The target is a multiprotein-bridging factor 1 family protein from Streptomyces, possibly a single domain of it.

Target sequence: MTEEQARGLGEYIKRLRESKGRGVRELARWSGLDAEVILRLESGHARHPRLDTLSSLASALEITLVDMLAESGQTTACGVPCIAAHLRQCYGHLPESVIREVEERVHRAASENDGVQQDLPPQQT

Starting nanobody: EVQLVESGGGLVQAGESLRLSCAASGSDSDFQYMGWYRQPPGKQREGVAAIFLGGTIAYAESVKGRFAISKANAKNTVYLQMNSLRPEDTAVYYCKVISLVAMYWGQGTQVTVSS

Co-folded model of the target and the binder:
């Protein structure tokens, strides 16, 4: 993923975590990740995060991976082909049908832009 | 499309055990999350136990050491073994499964622990 994408994802993750009143240590405990992994993601320094890492974070934050990527602006900066390339690079063993389902879901979410999270944290402007 | 089938709830006395199960059907895809929530009478729903995509397990503090979550890999089935049950464990227990694109909830199963 690009530097801009990594920064946008990190900013969104931090904002969502804070809106739920969680510290980094608490999120680490509920996601099963090291706090340092979460900090690297939030700072935008993880340019190739593992799918299971992102999925664990999304689950702990009570959203789907697709909705996390859509709400963080990943679909507007990169689009569906870029997300698919990331999945294939990091998870080459995934069935093509799973990758295609993610592509379709992300494309739908980007077009609608009013996805699963009706109570998303306030945006900083 | 994923469908969840829950079973194993019931009425037991304090100190006894129950095992809940939740079978996810309709997809062979790995799930990013399989776990259990509960809603005690008159209270908000709370997380109980979870297994994440990488195999990491998390428990609520109130159930550590008494509850055990496990997964049957070939069947997309998650289990919650509940030992040393207490009256405060009385709740409707919900299975929750998250794929990459959608969240699914079970219908809920009542667990009642009498003293």
């Amino acid at each position: 993923m690009t530097e801009e994408q990594a920064r946008g994802l990190g900013e969104y993750i931090k904002r969502l975590r804070e809106s739920k009143g969680r510290g980094v240590r608490e999120l680490a405990r509920w996601s099963g990740l090291d706090a340092e992994v979460i900090l690297r993601l939030e700072s935008g320094h993880a340019r190739h995060p593992r799918l299971d890492t992102l999925s664990s974070l999304a689950s702990a934050l009570e959203i789907t991976l697709v909705d996390m990527l859509a709400e963080s602006g990943q679909t507007t900066a990169c689009g569906v082909p870029c997300i698919a390339a990331h999945l294939r690079q990091c998870y080459g063993h995934l069935p093509e049908s799973v990758i295609r389902e993610v592509e379709e879901r992300v494309h739908r979410a980007a077009s609608e832009n009013d996805g699963v999270q009706q109570d998303l944290p306030p945006q900083q402007t | 499309e994923v469908q969840l089938v829950e079973s194993g709830g019931g009425l037991v006395q304090a100190g006894e055990s129950l095992r809940l199960s939740c079978a996810a059907s309709g997809s062979d895809s790995d799930f990013q999350y399989m776990g259990w929530y509960r809603q005690p009478p008159g209270k908000q729903r709370e997380g109980v136990a979870a297994i994440f995509l990488g195999g990491t397990i998390a428990y609520a503090e109130s159930v550590k050491g008494r509850f055990a979550i496990s997964k049957a890999n070939a069947k997309n089935t998650v289990y919650l073994q509940m030992n040393s049950l207490r009256p405060e464990d009385t709740a409707v227990y919900y299975c929750k499964v998250i794929s990459l694109v959608a969240m699914y909830w079970g219908q809920g199963t009542q667990v009642t622990v009498s003293s």

The site is largely helical, running through the target's Trp30 to Gly32, Ser55 to Val66 and Glu101 to Arg105. Numbering is sequential along each chain, with no antibody scheme applied. All structures and outcomes here come from computer prediction, not from an assay. Every mutation is in the binder.

## Mutant 1: L100T, V101G

Following L100T and V101G in CDR3, the nanobody is predicted to bind more strongly. Leu100 has a backbone hydrogen bond to the target's Val66; Thr100 extends this pairing to Leu65. Gly101 gives up valine's packing on the target's Val66, Glu101, Val102 and Arg105. The binder shifts, so smaller side chains may let the backbones fit together better. Both mutations carry forward.

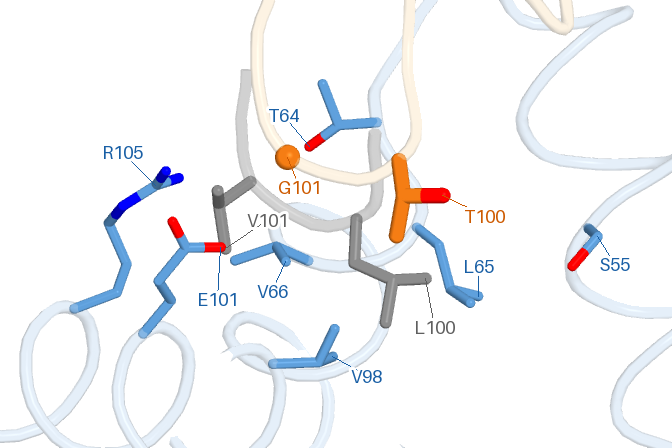
L100T and V101G by the target's Leu65, Val66 and Glu101, with old side chains gray, new ones orange and target residues blue. Each close-up shows one of several predicted models, with close polar atoms joined by dashes; some don't hold up in repeat predictions, and the text doesn't count them.

## Mutant 2: F52P, T56L

I'd call F52P with T56L, in CDR2, a predicted loss. Phe52 rests on the target's Trp30, Ser59 and Ala60, whereas proline makes no lasting contact. Position 56 moves from the target's Trp30 to Gly32 as the binder shifts. Losing aromatic packing plausibly contributes.

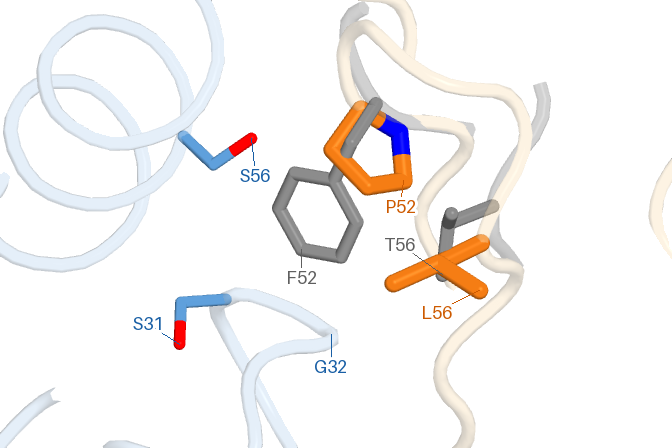
F52P and T56L near the target's Ser31, Gly32 and Ser56, with the old binder laid onto the new pose.

## Mutant 3: Y33W, A102V

Y33W with A102V is predicted to impair binding severely. Tyr33 in CDR1 lies against the target's Glu62, while Ala102 in CDR3 only grazes Thr64. Both replacements add bulk, but the mutant has no reliable placement, so crowding is only a guess.

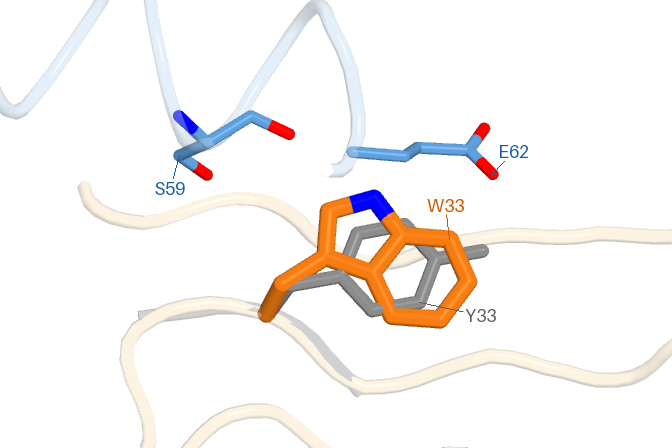
Y33W near the target's Ser59 and Glu62, laid onto the earlier pose.

## Mutant 4: Q32L, Y33A

Benchmarked against the best design so far, Q32L with Y33A ranks far lower for predicted binding. Gln32 packs on the target's Ser59 and hydrogen-bonds to it through the backbone. Leucine removes a polar amide, and alanine removes the ring beside the target's Glu62. Either might explain why docking becomes uncertain.

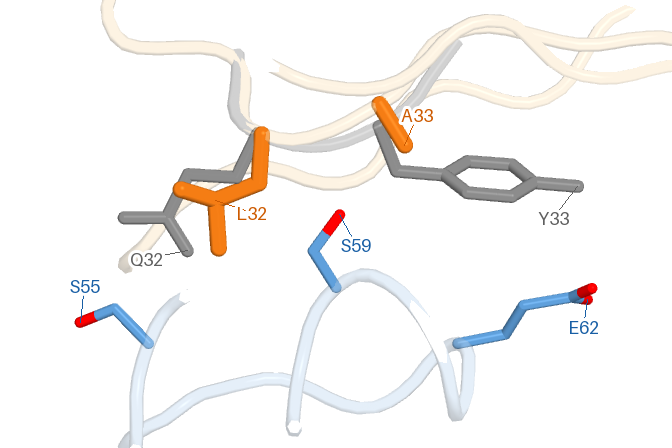
Q32L and Y33A near the target's Ser55, Ser59 and Glu62, laid onto the earlier pose.

## Mutant 5: I98S, T100V

Versus the best design so far, the I98S, T100V mutant is expected to be a much weaker binder. Ile98 in CDR3 packs against the target's Glu62 and Thr64, and serine offers much less surface. Valine keeps Thr100's shape but lacks its hydroxyl. No dependable complex emerges to separate these effects.

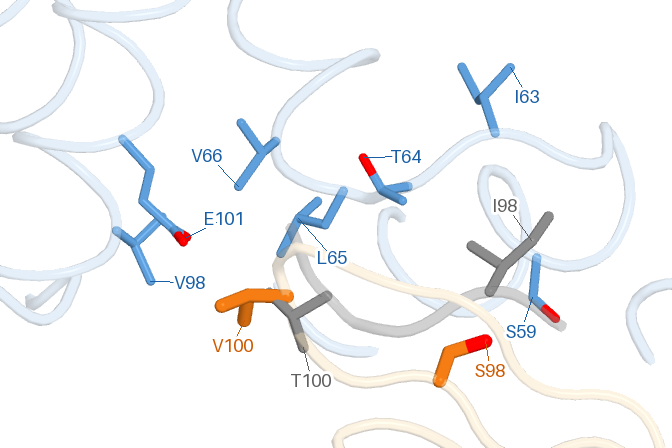
I98S and T100V near the target's Thr64, Leu65 and Val66.

## Mutant 6: Y33W, S99R

Following Y33W and S99R, binding is expected to be far weaker, and the binder's position is unresolved. Ser99 only brushes the target's Thr64, and arginine adds length and charge there. Tryptophan again replaces the tyrosine beside the target's Glu62, making it a suspect, though it is never tested alone.

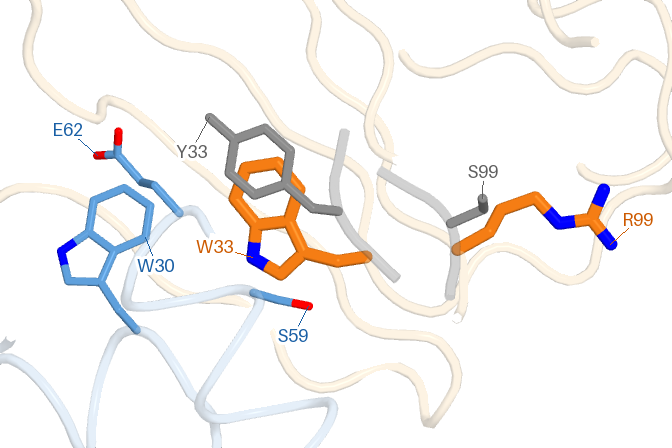
Y33W and S99R near the target's Trp30, Ser59 and Glu62.

## Mutant 7: I98T, S99T

I'd call I98T with S99T a large predicted loss. Threonine keeps isoleucine's branching but brings less hydrocarbon to the target's Glu62 and Thr64. Branching at 99 could also constrain the loop. The model cannot place this mutant convincingly.

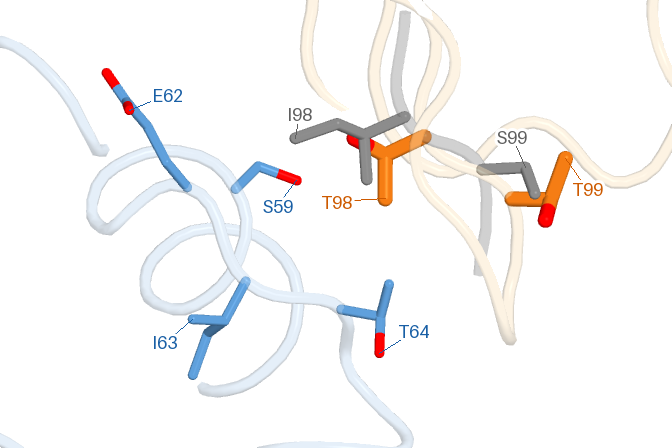
I98T and S99T near the target's Glu62, Ile63 and Thr64.

## Mutant 8: I98R, G101H

I98R with G101H greatly weakens modelled binding. Arginine could in principle pair with the target's Glu62, but no trustworthy arrangement appears. The mutant gives up Ile98's compact shape and adds a ring where Gly101 skims the target's Thr64, Val66 and Glu101.

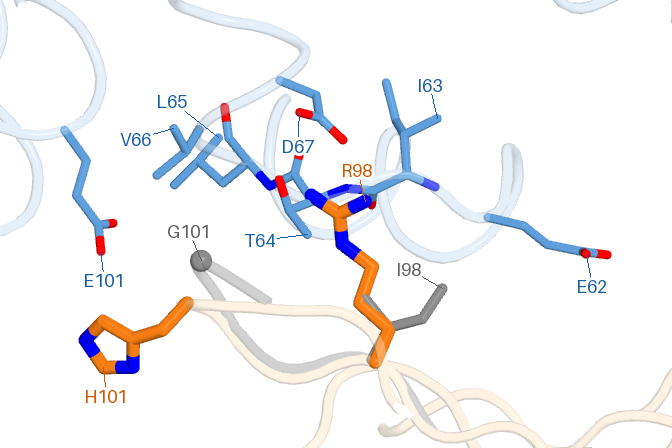
I98R and G101H near the target's Glu62, Thr64 and Val66, laid onto the earlier pose.

## Mutant 9: Y33D, F52Y

Against the best design so far, Y33D with F52Y ranks far lower for predicted binding. Aspartate may repel the target's Glu62, where Tyr33 packs. Tyr52 adds a hydroxyl to the ring that sits on the target's Trp30, Ser59 and Ala60. Without a credible complex, the cause stays open.

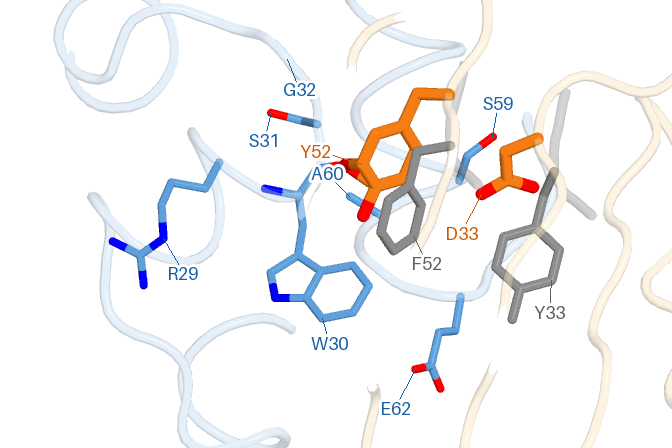
Y33D and F52Y near the target's Trp30, Ala60 and Glu62.

## Mutant 10: A102H, M103K

Versus the best design so far, the A102H, M103K mutant is predicted to be a much stronger binder. Met103 in CDR3 hardly reaches the target's Glu62 to Thr64 loop, whereas Lys103 hydrogen-bonds to the Glu62 backbone. His102 stays peripheral, like alanine. Lysine's amine suits this acidic neighborhood, but the binder also shifts and neither mutation is isolated. Both carry forward.

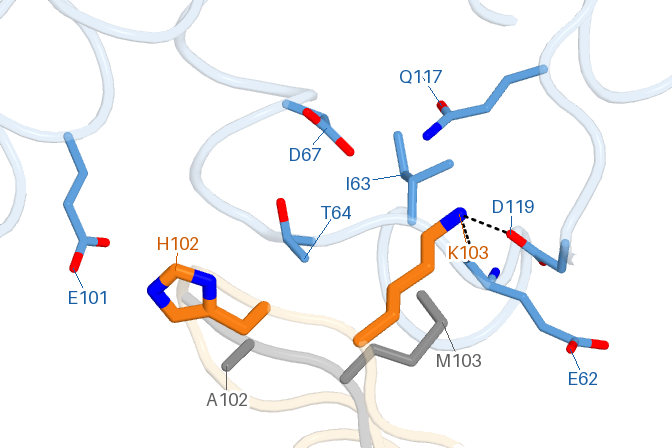
A102H and M103K near the target's Glu62, Thr64 and Glu101.

## Mutant 11: A58K, I98Q

Following A58K and I98Q, predicted binding drops sharply and the docking is unclear. Ala58 in CDR2 sits against the target's Trp30, where lysine may be too long. Glutamine puts a flexible, polar side chain where Ile98 packs on the target's Glu62 and Thr64.

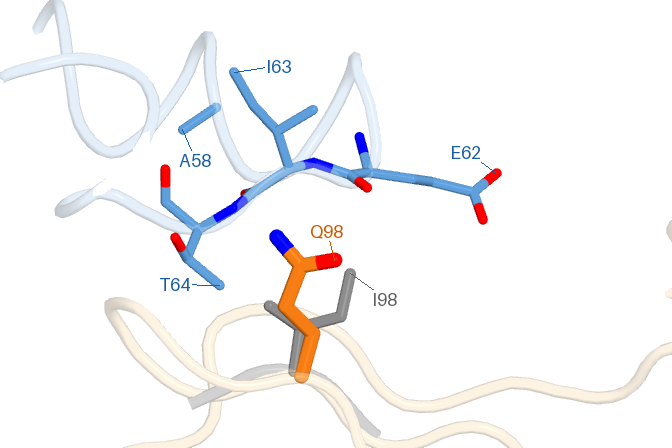
I98Q near the target's Glu62, Ile63 and Thr64, laid onto the earlier pose.

## Mutant 12: T100L, K103M

I'd call T100L with K103M a major predicted setback. Both restore starting residues, and no secure placement remains. Methionine cannot donate lysine's hydrogen bond to the target's Glu62 backbone, and leucine may disturb the pairing with Leu65 and Val66. At least one of Thr100 and Lys103 seems important here.

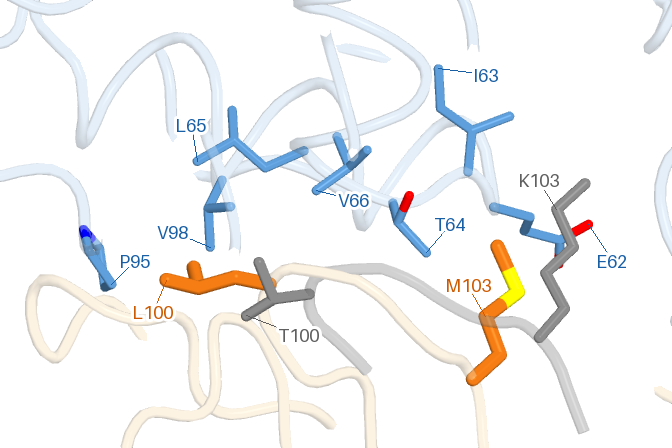
T100L and K103M near the target's Glu62, Leu65 and Val66.

## Mutant 13: Q32H, T56I

Q32H with T56I is predicted to improve binding. His32 keeps the backbone hydrogen bond to the target's Ser59, trades glutamine's bond to the Leu65 backbone for one to Ile63, and packs on Ala58, Ser59 and Thr64. Ile56, like threonine, touches the target's Trp30. A polar ring and a greasier neighbor for tryptophan could each help. Both carry forward.

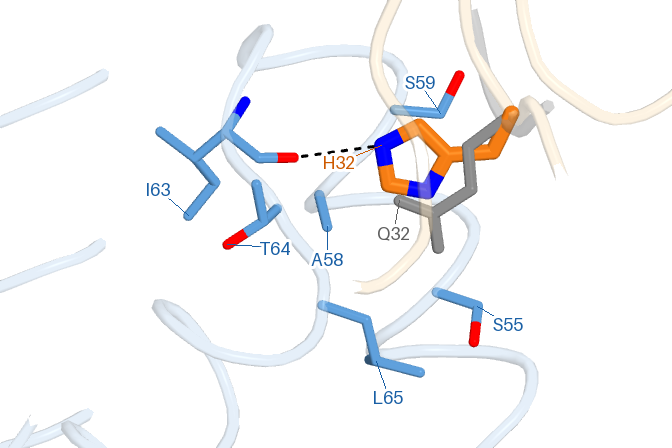
Q32H among the target's Ala58, Ser59, Ile63 and Thr64.

## Mutant 14: I98L, S99E

Compared with the best design so far, I98L with S99E ranks far lower for predicted binding. Leu98 keeps contact with the target's Glu62 but swaps Thr64 for Ile63, and Glu99 barely engages. The binder shifts, and Tyr33 and Lys103 lose their hydrogen bonds to the target's Glu62. Altered branching or the added negative charge could be responsible.

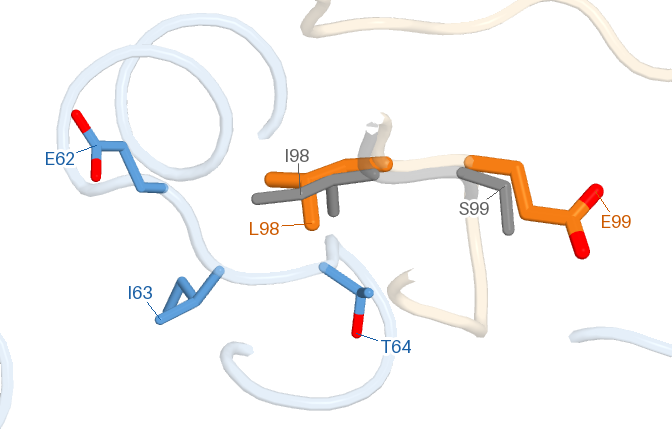
I98L and S99E near the target's Glu62, Ile63 and Thr64.

## Mutant 15: G101N, K103G

Versus the best design so far, the G101N, K103G mutant is expected to be the weaker binder. Asn101 gains packing on the target's Val66, but Gly103 loses lysine's hydrogen bond to the Glu62 backbone and its packing on Ile63. That loss plausibly outweighs the gain.

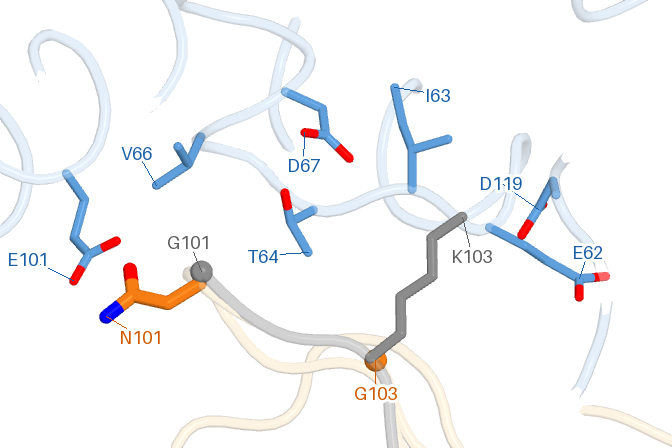
G101N and K103G near the target's Glu62, Ile63 and Val66.

## Mutant 16: H32N, L53H

Following H32N and L53H, the nanobody is predicted to bind about as strongly as before. Asn32 loses histidine's packing and hydrogen-bonds to the target's Ser55 backbone instead of Ile63. In CDR2, His53 keeps leucine's contacts with the target's Ser55 and Ser59, adding packing on Ser56 and a hydrogen bond to Asp52. The changes may cancel, and neither is kept.

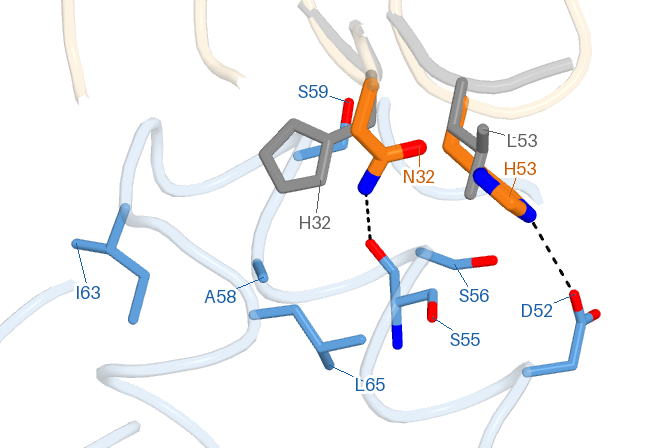
H32N and L53H near the target's Asp52, Ser55 and Ser59.

## Final design and design guidance

The best design overall is mutant 13, carrying Q32H, T56I, L100T, V101G, A102H and M103K. Its modelled interface is confident, and its predicted binding is far better than the starting nanobody's.

Final sequence: EVQLVESGGGLVQAGESLRLSCAASGSDSDFHYMGWYRQPPGKQREGVAAIFLGGIIAYAESVKGRFAISKANAKNTVYLQMNSLRPEDTAVYYCKVISTGHKYWGQGTQVTVSS

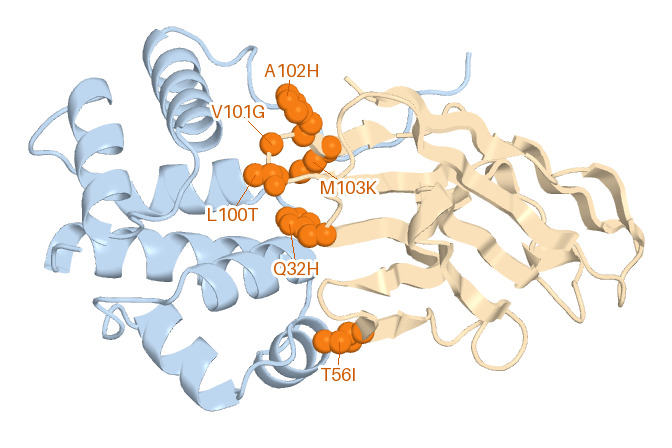
The final complex, with the target pale blue, the binder pale orange and side chains that differ from the start as orange spheres.

The predictions favor hydrogen-bond donors and positive charge around the target's Glu62. The binder's Tyr33 and framework Tyr37 bond to it, Lys103 reaches its backbone, and Lys96 forms salt bridges with it and Asp119. Alongside, the binder's Ile98 packs on the target's Glu62 and Thr64, while Thr100, followed by a small Gly101, pairs backbones with Leu65 and Val66.

The target's Trp30 takes nonpolar packing from the binder's Phe52, Ile56 and Ala58. Near the target's Ser59, the models favor a polar residue such as histidine at binder position 32. Framework residues Arg45, Tyr94 and Trp105 cover the target's Asp119 to Pro122 stretch.

Mutations always came in pairs, so individual blame is uncertain. Still, the predictions argue against replacing the binder's Tyr33, Phe52, Ile98, Thr100 or Lys103, and against adding acidic side chains near the target's Glu62.